Substitutions in a minibinder against a eukaryotic 2Fe-2S ferredoxin

The target is a eukaryotic 2Fe-2S ferredoxin: MLKKINDGKLINFIFLDKTPKEVFSVPGKTLLEVAHANKIDLEGACEGSLACSTCHVILDKKLYQSLEEPSDREYDLLDQAFMPCSTSRLGCQVKVDERLRNSTVRLPRATRNMAVDGFKPQPH

The starting design is a 67-residue minibinder: SRARLKRYKRRRYQKIKRKLVRKRAYLRKLIKKYKGSAKAKAAKKKLKKLKKRLKKARKAYYSFLEQ

The two are predicted to dock like this:
């Protein structure tokens, strides 16, 4: 159905957990918003307020290098994520645009629970 | 073991990060206090170099975690 109404304005990409799920979005939505709209199991405990790391995603290297560098706040939160890597981003901070077309966004195997570490997230 | 090495690398990275983050906050205060001055311009240059050091340290640590 989406393909029938897609006149090229929608950006396609894949969320990869255990299995790939192709999604389509208008530009400007965050990866967190798209994941929730498509029932992708991406947490987002702070609901995009940049106060947690539970919307941690892992990007293709080419896609990651094409995006604006993460802010200092995003970097600080990524340090708290479960097993961050060189292409880790927070899904609430990455907006859909043409650079995302045909890319794969991987979900990490687990997210770090801030309460277990004794850390209390603060809104930014 | 790999688990022990990960704990050591994490502690070492966090120590470096805390030192650099403290200096980042100081430099930001100088830039705001002396806005438009030669002192603020010098602090901006130092801040740029400091952000590169943070990025390098972070990249090294994240690359270790990927192994």
């Amino acid at each position: 159905m989406l393909k029938k109404i897609n006149d090229g304005k929608l950006i396609n990409f894949i969320f990869l957990d255990k299995t790939p799920k192709e999604v389509f979005s208008v530009p400007g939505k965050t990866l967190l918003e798209v994941a929730h709209a498509n029932k992708i199991d991406l947490e987002g405990a702070c609901e995009g307020s940049l106060a947690c790391s539970t919307c941690h995603v892992i990007l293709d290297k080419k896609l990651y290098q094409s995006l604006e560098e993460p802010s200092d706040r995003e970097y600080d939160l990524l340090d708290q994520a479960f097993m961050p890597c060189s292409t880790s981003r927070l899904g609430c901070q990455v907006k859909v645009d043409e650079r995302l077309r045909n890319s794969t966004v991987r979900l990490p195997r687990a997210t770090r629970n801030m309460a277990v570490d004794g850390f209390k997230p603060q809104p930014h | 073991s790999r688990a022990r090495l990960k704990r050591y690398k994490r502690r070492r990275y966090q120590k470096i990060k805390r030192k650099l983050v403290r200096k980042r906050a100081y430099l930001r205060k100088l830039i705001k206090k002396y806005k438009g001055s030669a002192k603020a311009k010098a602090a901006k240059k130092k801040l740029k170099k400091l952000k590169k050091r943070l990025k390098k340290a972070r990249k090294a640590y994240y690359s270790f975690l990927e192994q």

No experiment stands behind the structures or binding outcomes given here; all of them are computed predictions.

1. Y62F is predicted to be harmful, so the starting design remains the parent, the best design so far. Binder Tyr62, on helix 2, hydrogen bonds to both the side chain and the backbone of target Asp79 while resting against the target loop of Pro84, Cys85 and Ser86. Phenylalanine keeps the ring but lacks the hydroxyl. The variant cannot be placed reliably on the target, so the loss of that polar anchor is only the likely cause.

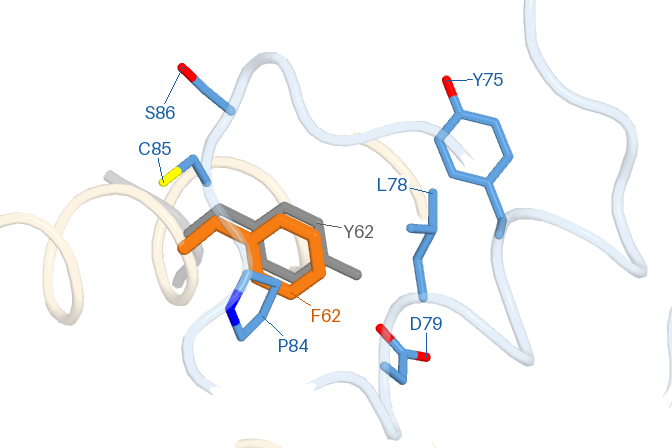
Y62F, with the old side chain in gray, the new one in orange, and target residues including Asp79, Pro84 and Ser86 in blue. Only one of the repeated predictions is pictured each time, with dashes for its possible hydrogen bonds; the text follows the consensus of the predictions, so the two can differ.

2. K59M is predicted to be beneficial and is carried forward. Lys59, on binder helix 2, has no lasting contact with the target, whereas methionine settles against target Ser86. A flexible, nonpolar side chain probably adds useful packing beside the loop that binder Tyr62 already touches.

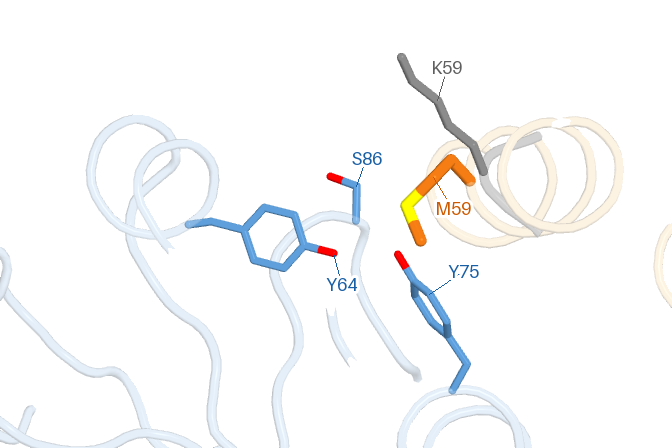
K59M, shown with target Tyr64, Tyr75 and Ser86.

3. With Y62N, predicted affinity is much lower than the parent's. Asparagine can form hydrogen bonds, but it is probably too short to reach target Asp79 as tyrosine does, and it has no ring to lay against the loop. No dependable model of this complex emerges, so that reading rests on the parent's contacts.

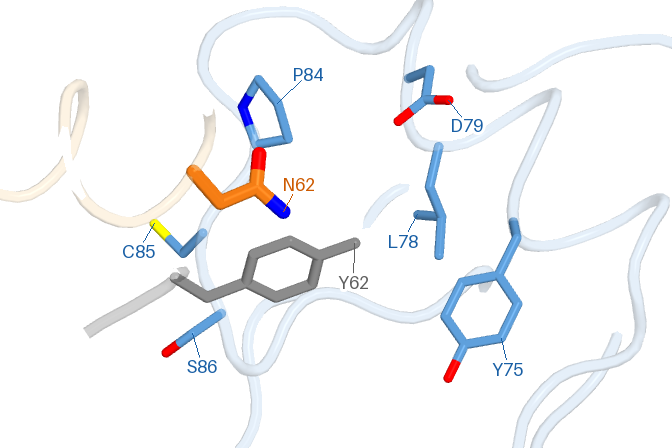
Y62N beside target Asp79 and the loop from Pro84 to Ser86.

4. L65R is inferior by the score, and leucine stays. Leu65, near the end of binder helix 2, lies against target Pro84. Arginine keeps that contact and adds a hydrogen bond to the proline's backbone, but binder Tyr62 loses its bond to the backbone of target Asp79. The new polar contact apparently does not make up for disturbing a neighbor.

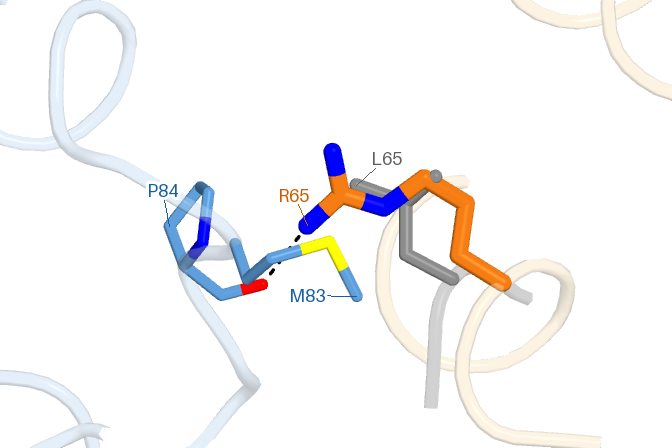
L65R with target Met83 and Pro84.

5. K6I is predicted to be helpful, and this variant becomes the parent. Lys6, early in binder helix 1, makes no consistent target contact, and isoleucine only grazes target Met83. Elsewhere, binder Leu65 gains packing against Met83, and binder Glu66 against target Ser86. The benefit may therefore come from a closer fit along the target loop as much as from the isoleucine's own contact.

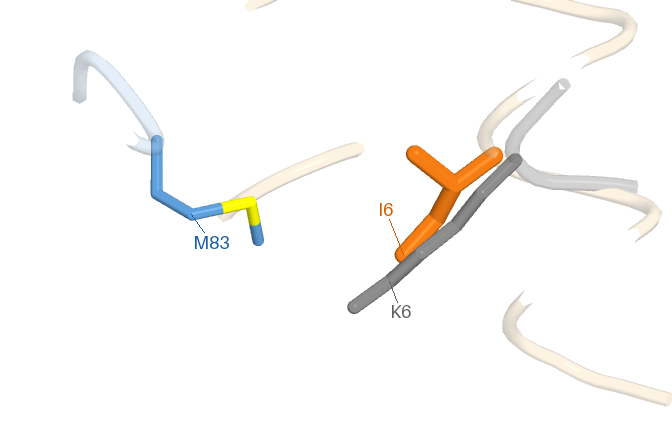
K6I near target Met83, with the old binder overlaid on the new pose.

6. Y62H is predicted to be strongly deleterious and is dropped. Histidine still hydrogen bonds to the side chain of target Asp79 and lies against Pro84 and Cys85, even adding a bond to the Cys85 backbone. However, it gives up the bond to the Asp79 backbone, and both it and binder Glu66 lose their packing with target Ser86. New packing between binder Arg28 and target Asp72 does not compensate. The smaller ring seems unable to span the site as tyrosine does.

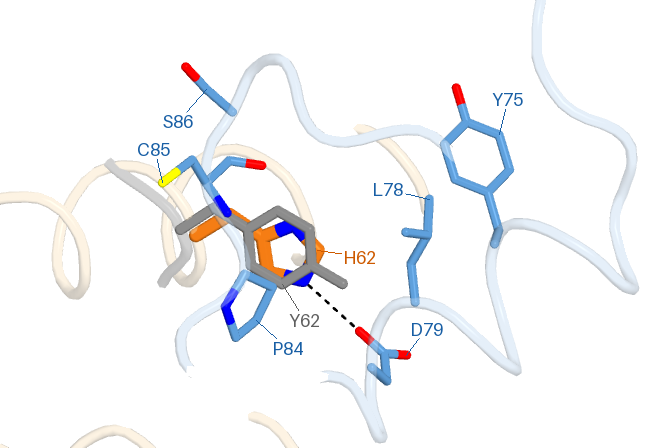
Y62H among target Asp79, Pro84, Cys85 and Ser86.

7. Predicted affinity is lower with K55Y, so the parent stands. Lys55, on binder helix 2, lies against target Glu69 and forms a salt bridge with it. Tyrosine leaves the glutamate and leans on target Tyr75 instead, which suggests that a charge pair is worth more here than an aromatic contact.

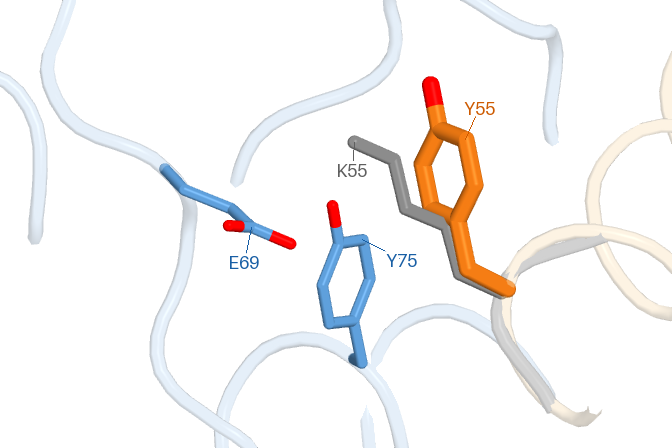
K55Y with target Glu69 and Tyr75.

8. K51Y is predicted to be harmful and is not kept. Lys51, on binder helix 2, forms a salt bridge with Asp72 on a target helix. Tyrosine still touches the aspartate but offers only a neutral hydrogen bond, and binder Arg58 also loses its salt bridge to target Asp76. Weaker charge pairing along this acidic stretch is the probable cost.

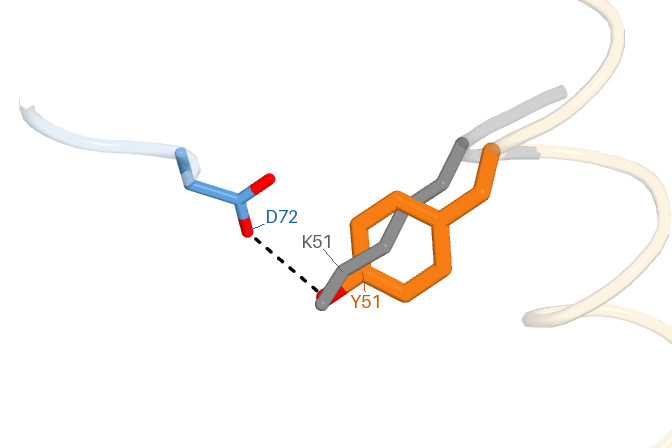
K51Y next to target Asp72.

9. K51R is superior by the score and joins the parent. Arginine preserves the salt bridge to target Asp72, although lysine's packing against that residue disappears. Its broad guanidinium group may meet the carboxylate with better geometry, but the contacts alone do not account for the gain.

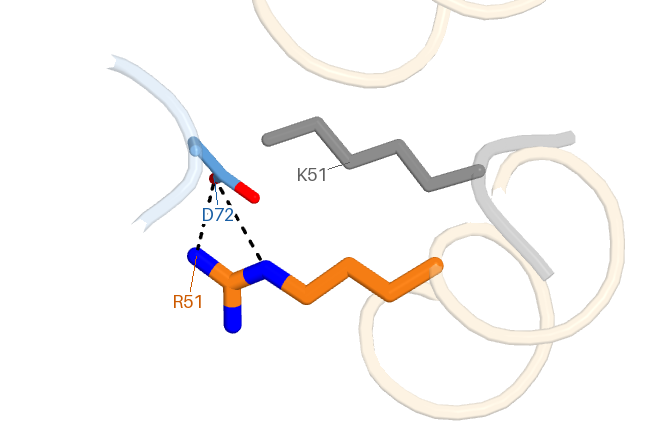
K51R next to target Asp72.

10. Y62L gives lower predicted affinity, and tyrosine is retained. Leucine still rests on target Pro84 and Ser86, but it loses Cys85 and cannot hydrogen bond to Asp79. Binder Leu65 also slips off Pro84. Taken with phenylalanine, asparagine and histidine, this suggests that the position needs both a large packing surface and a hydroxyl at its far end.

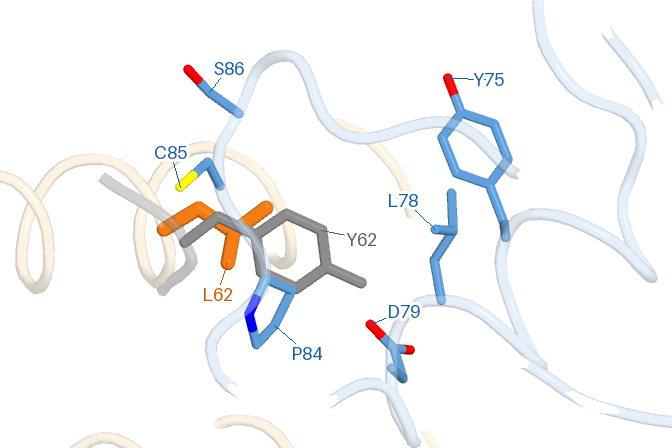
Y62L with target Asp79, Pro84, Cys85 and Ser86.

11. R2Y/Q14M is predicted to be beneficial, and both substitutions, which lie on binder helix 1, are carried forward. Position 2 has no stable target contact before or after, while Met14 just brushes target Asp79, which Gln14 did not engage. The clearer changes are indirect: binder Arg10 gains a hydrogen bond to the Asp79 backbone, and binder Lys17 gains a salt bridge to target Asp76. Helix 1 may sit better against the acidic patch, but this step cannot tell us which substitution is responsible.

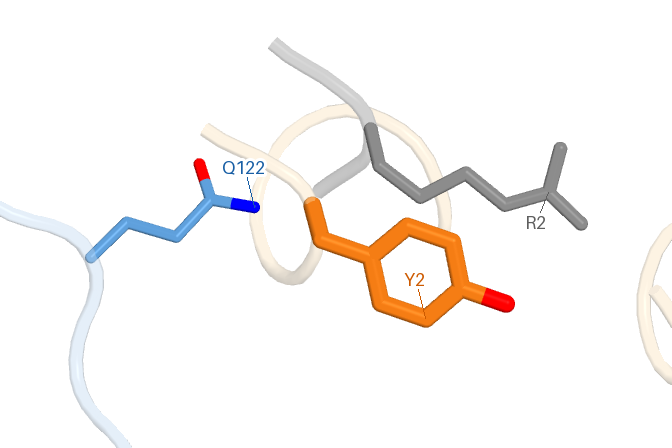
The R2Y part of R2Y/Q14M, with target Gln122.

12. R28Q/R51Q is far inferior by the score, so both arginines stay. In the parent, Arg28 on helix 1 and Arg51 on helix 2 converge on target Asp72, each through a salt bridge. The glutamines hardly reach it. Removing positive charge around this aspartate probably explains the large drop, though each position's share is unknown.

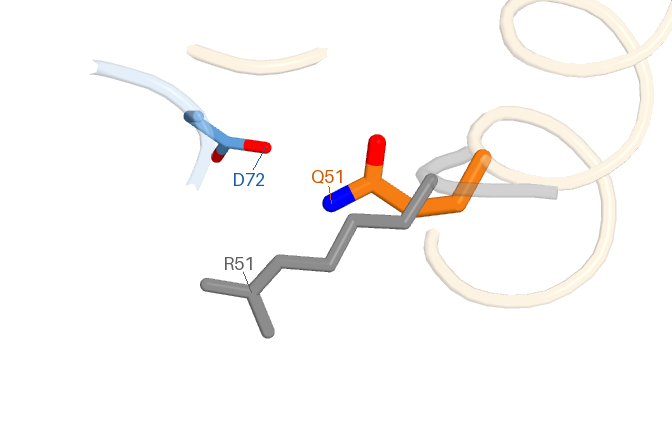
The R51Q part of R28Q/R51Q, with target Asp72.

13. R51K is predicted to be deleterious, leaving Arg51 in place. Either side chain forms a salt bridge with target Asp72, so the contacts do not separate them. The result agrees with step 9 and implies that the shape of the charged group matters as well as its sign.

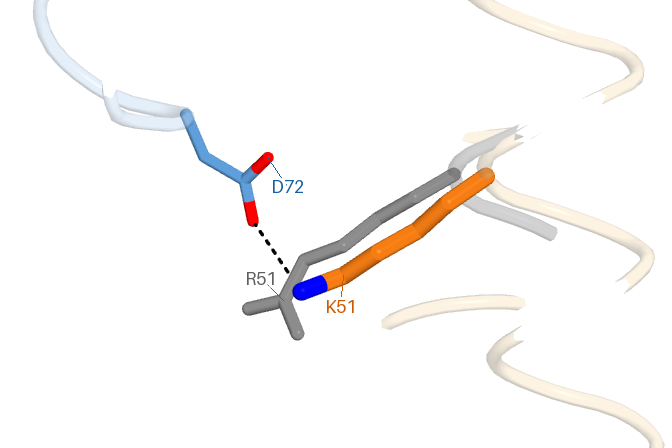
R51K next to target Asp72.

14. Predicted affinity is much lower for R58K/L65A, and neither substitution is kept. Arg58, on binder helix 2, lies against target Tyr75 and forms salt bridges with Asp76 and Asp79. Lysine keeps Tyr75 and Asp79 but misses Asp76, as binder Lys17 now does too. Alanine, meanwhile, gives up Leu65's packing with target Met83 and Pro84. New hydrogen bonds from binder Lys58 and Tyr62 to the target backbone, at Tyr75 and Leu78 respectively, do not rescue the design. Either substitution, or both, could drive the loss.

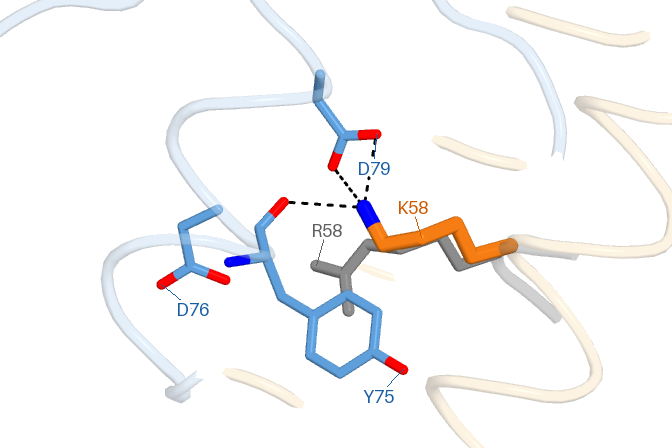
The R58K part of R58K/L65A, with target Tyr75, Asp76 and Asp79.

15. R58S is predicted to be very harmful and is discarded. The modelled placement is too uncertain to read contacts from, but a short, neutral serine could hardly cover target Tyr75 or bridge Asp76 and Asp79. Because it is changed alone here, binder Arg58 appears important in its own right.

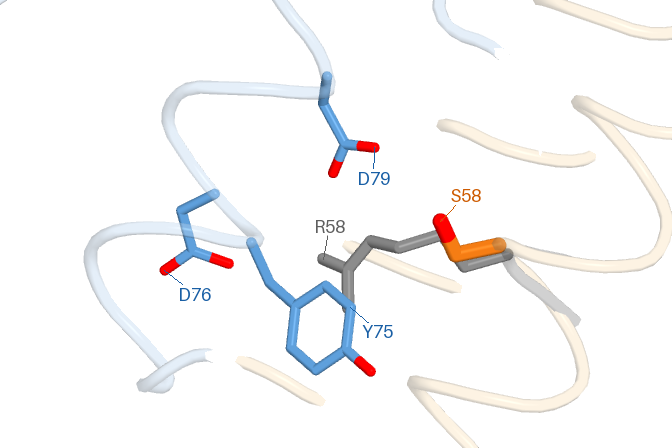
R58S with target Tyr75, Asp76 and Asp79, the variant overlaid on the parent's pose.

16. A3I is predicted to be neutral, and the parent keeps alanine. Position 3 lies at the start of binder helix 1, and neither side chain holds a contact with the target. The extra hydrophobic bulk presumably has nothing there to pack against.

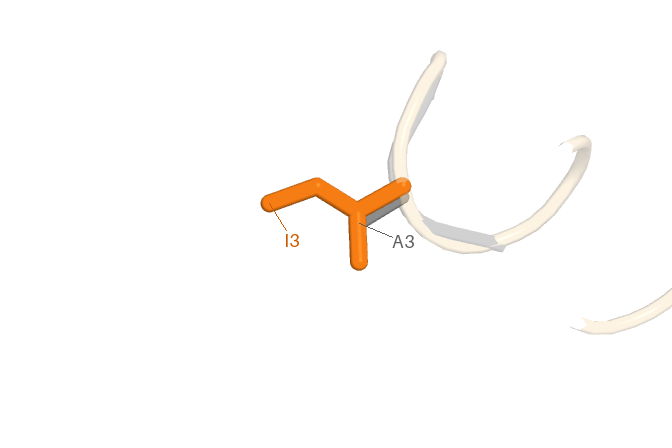
A3I, with the old binder overlaid on the new pose and no target residue near enough to draw.

17. E66P is far inferior by the score, so glutamate remains. Glu66, at the end of binder helix 2, packs against target Cys85 and Ser86 and hydrogen bonds to the serine's side chain and backbone. With proline, only a hydrogen bond between the binder and Ser86 backbones is seen. The lost side-chain contacts are a likely cause, and proline may also distort the last helical turn.

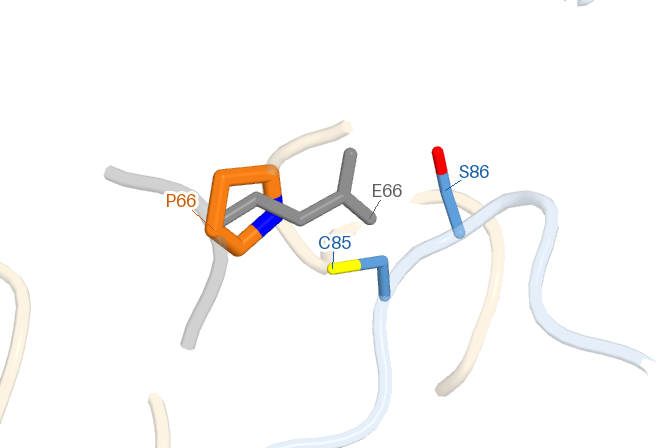
E66P with target Cys85 and Ser86.

18. R10K/M59F is predicted to be harmful, and the parent is unchanged. Lysine at binder position 10 loses arginine's hydrogen bond to the backbone of target Asp79. Binder Met59 by now touches target Tyr75 as well as Ser86, whereas phenylalanine keeps only Ser86. A shorter reach at one site and a stiffer side chain at the other are both plausible causes, and this step does not separate them.

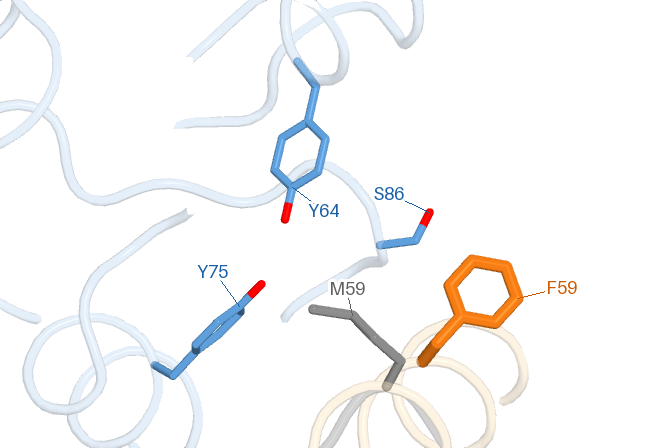
The M59F part of R10K/M59F, with target Tyr64, Tyr75 and Ser86.

The best design overall comes from step 11. It carries R2Y/K6I/Q14M/K51R/K59M, and its predicted affinity is much higher than that of the starting design.

Its sequence is: SYARLIRYKRRRYMKIKRKLVRKRAYLRKLIKKYKGSAKAKAAKKKLKKLRKRLKKARMAYYSFLEQ

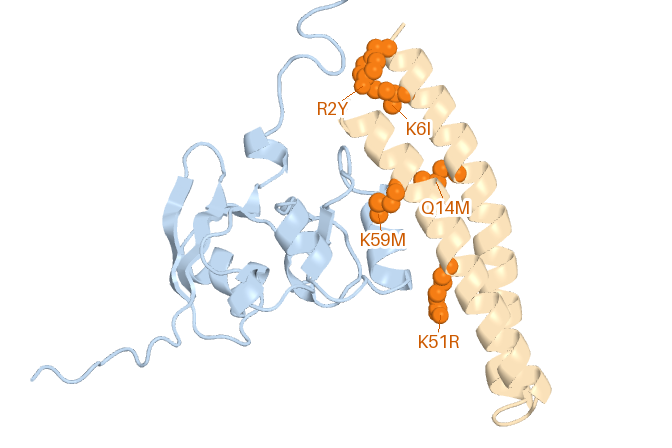
The whole final complex, with the target in pale blue, the binder in pale orange, and side chains that differ from the start as orange spheres.

Against this target, the predictions favor a binder that presents positive side chains to the acidic run of Glu69, Asp72, Asp76 and Asp79. Binder Lys55 pairs with Glu69, while binder Arg24, Arg28 and Arg51 surround Asp72, with Arg24 also reaching Asp76. Binder Lys17 and Arg58 each span Asp76 and Asp79, and binder Arg10 and Tyr13 add hydrogen bonds to Asp79. Arginine is preferred over lysine at position 51 and is the best-supported choice at 58.

Around target Tyr75 and the loop from Met83 to Ser86, the predictions favor close packing with well-placed hydrogen bonds. On the binder, that means a flexible, nonpolar methionine at 59, leucine at 65 and glutamate at 66, with isoleucine preferred to lysine at the edge position 6. Binder Tyr62 links the loop to the acidic patch through its ring and hydroxyl, and it outscores every replacement tried.

The changes to avoid, by the same predictions, are trading salt bridges for neutral or aromatic contacts, replacing binder Tyr62, and putting arginine at 65 or proline at 66. A new hydrogen bond is a poor guide on its own, since several variants gain one, lose an existing contact and end up with lower predicted affinity.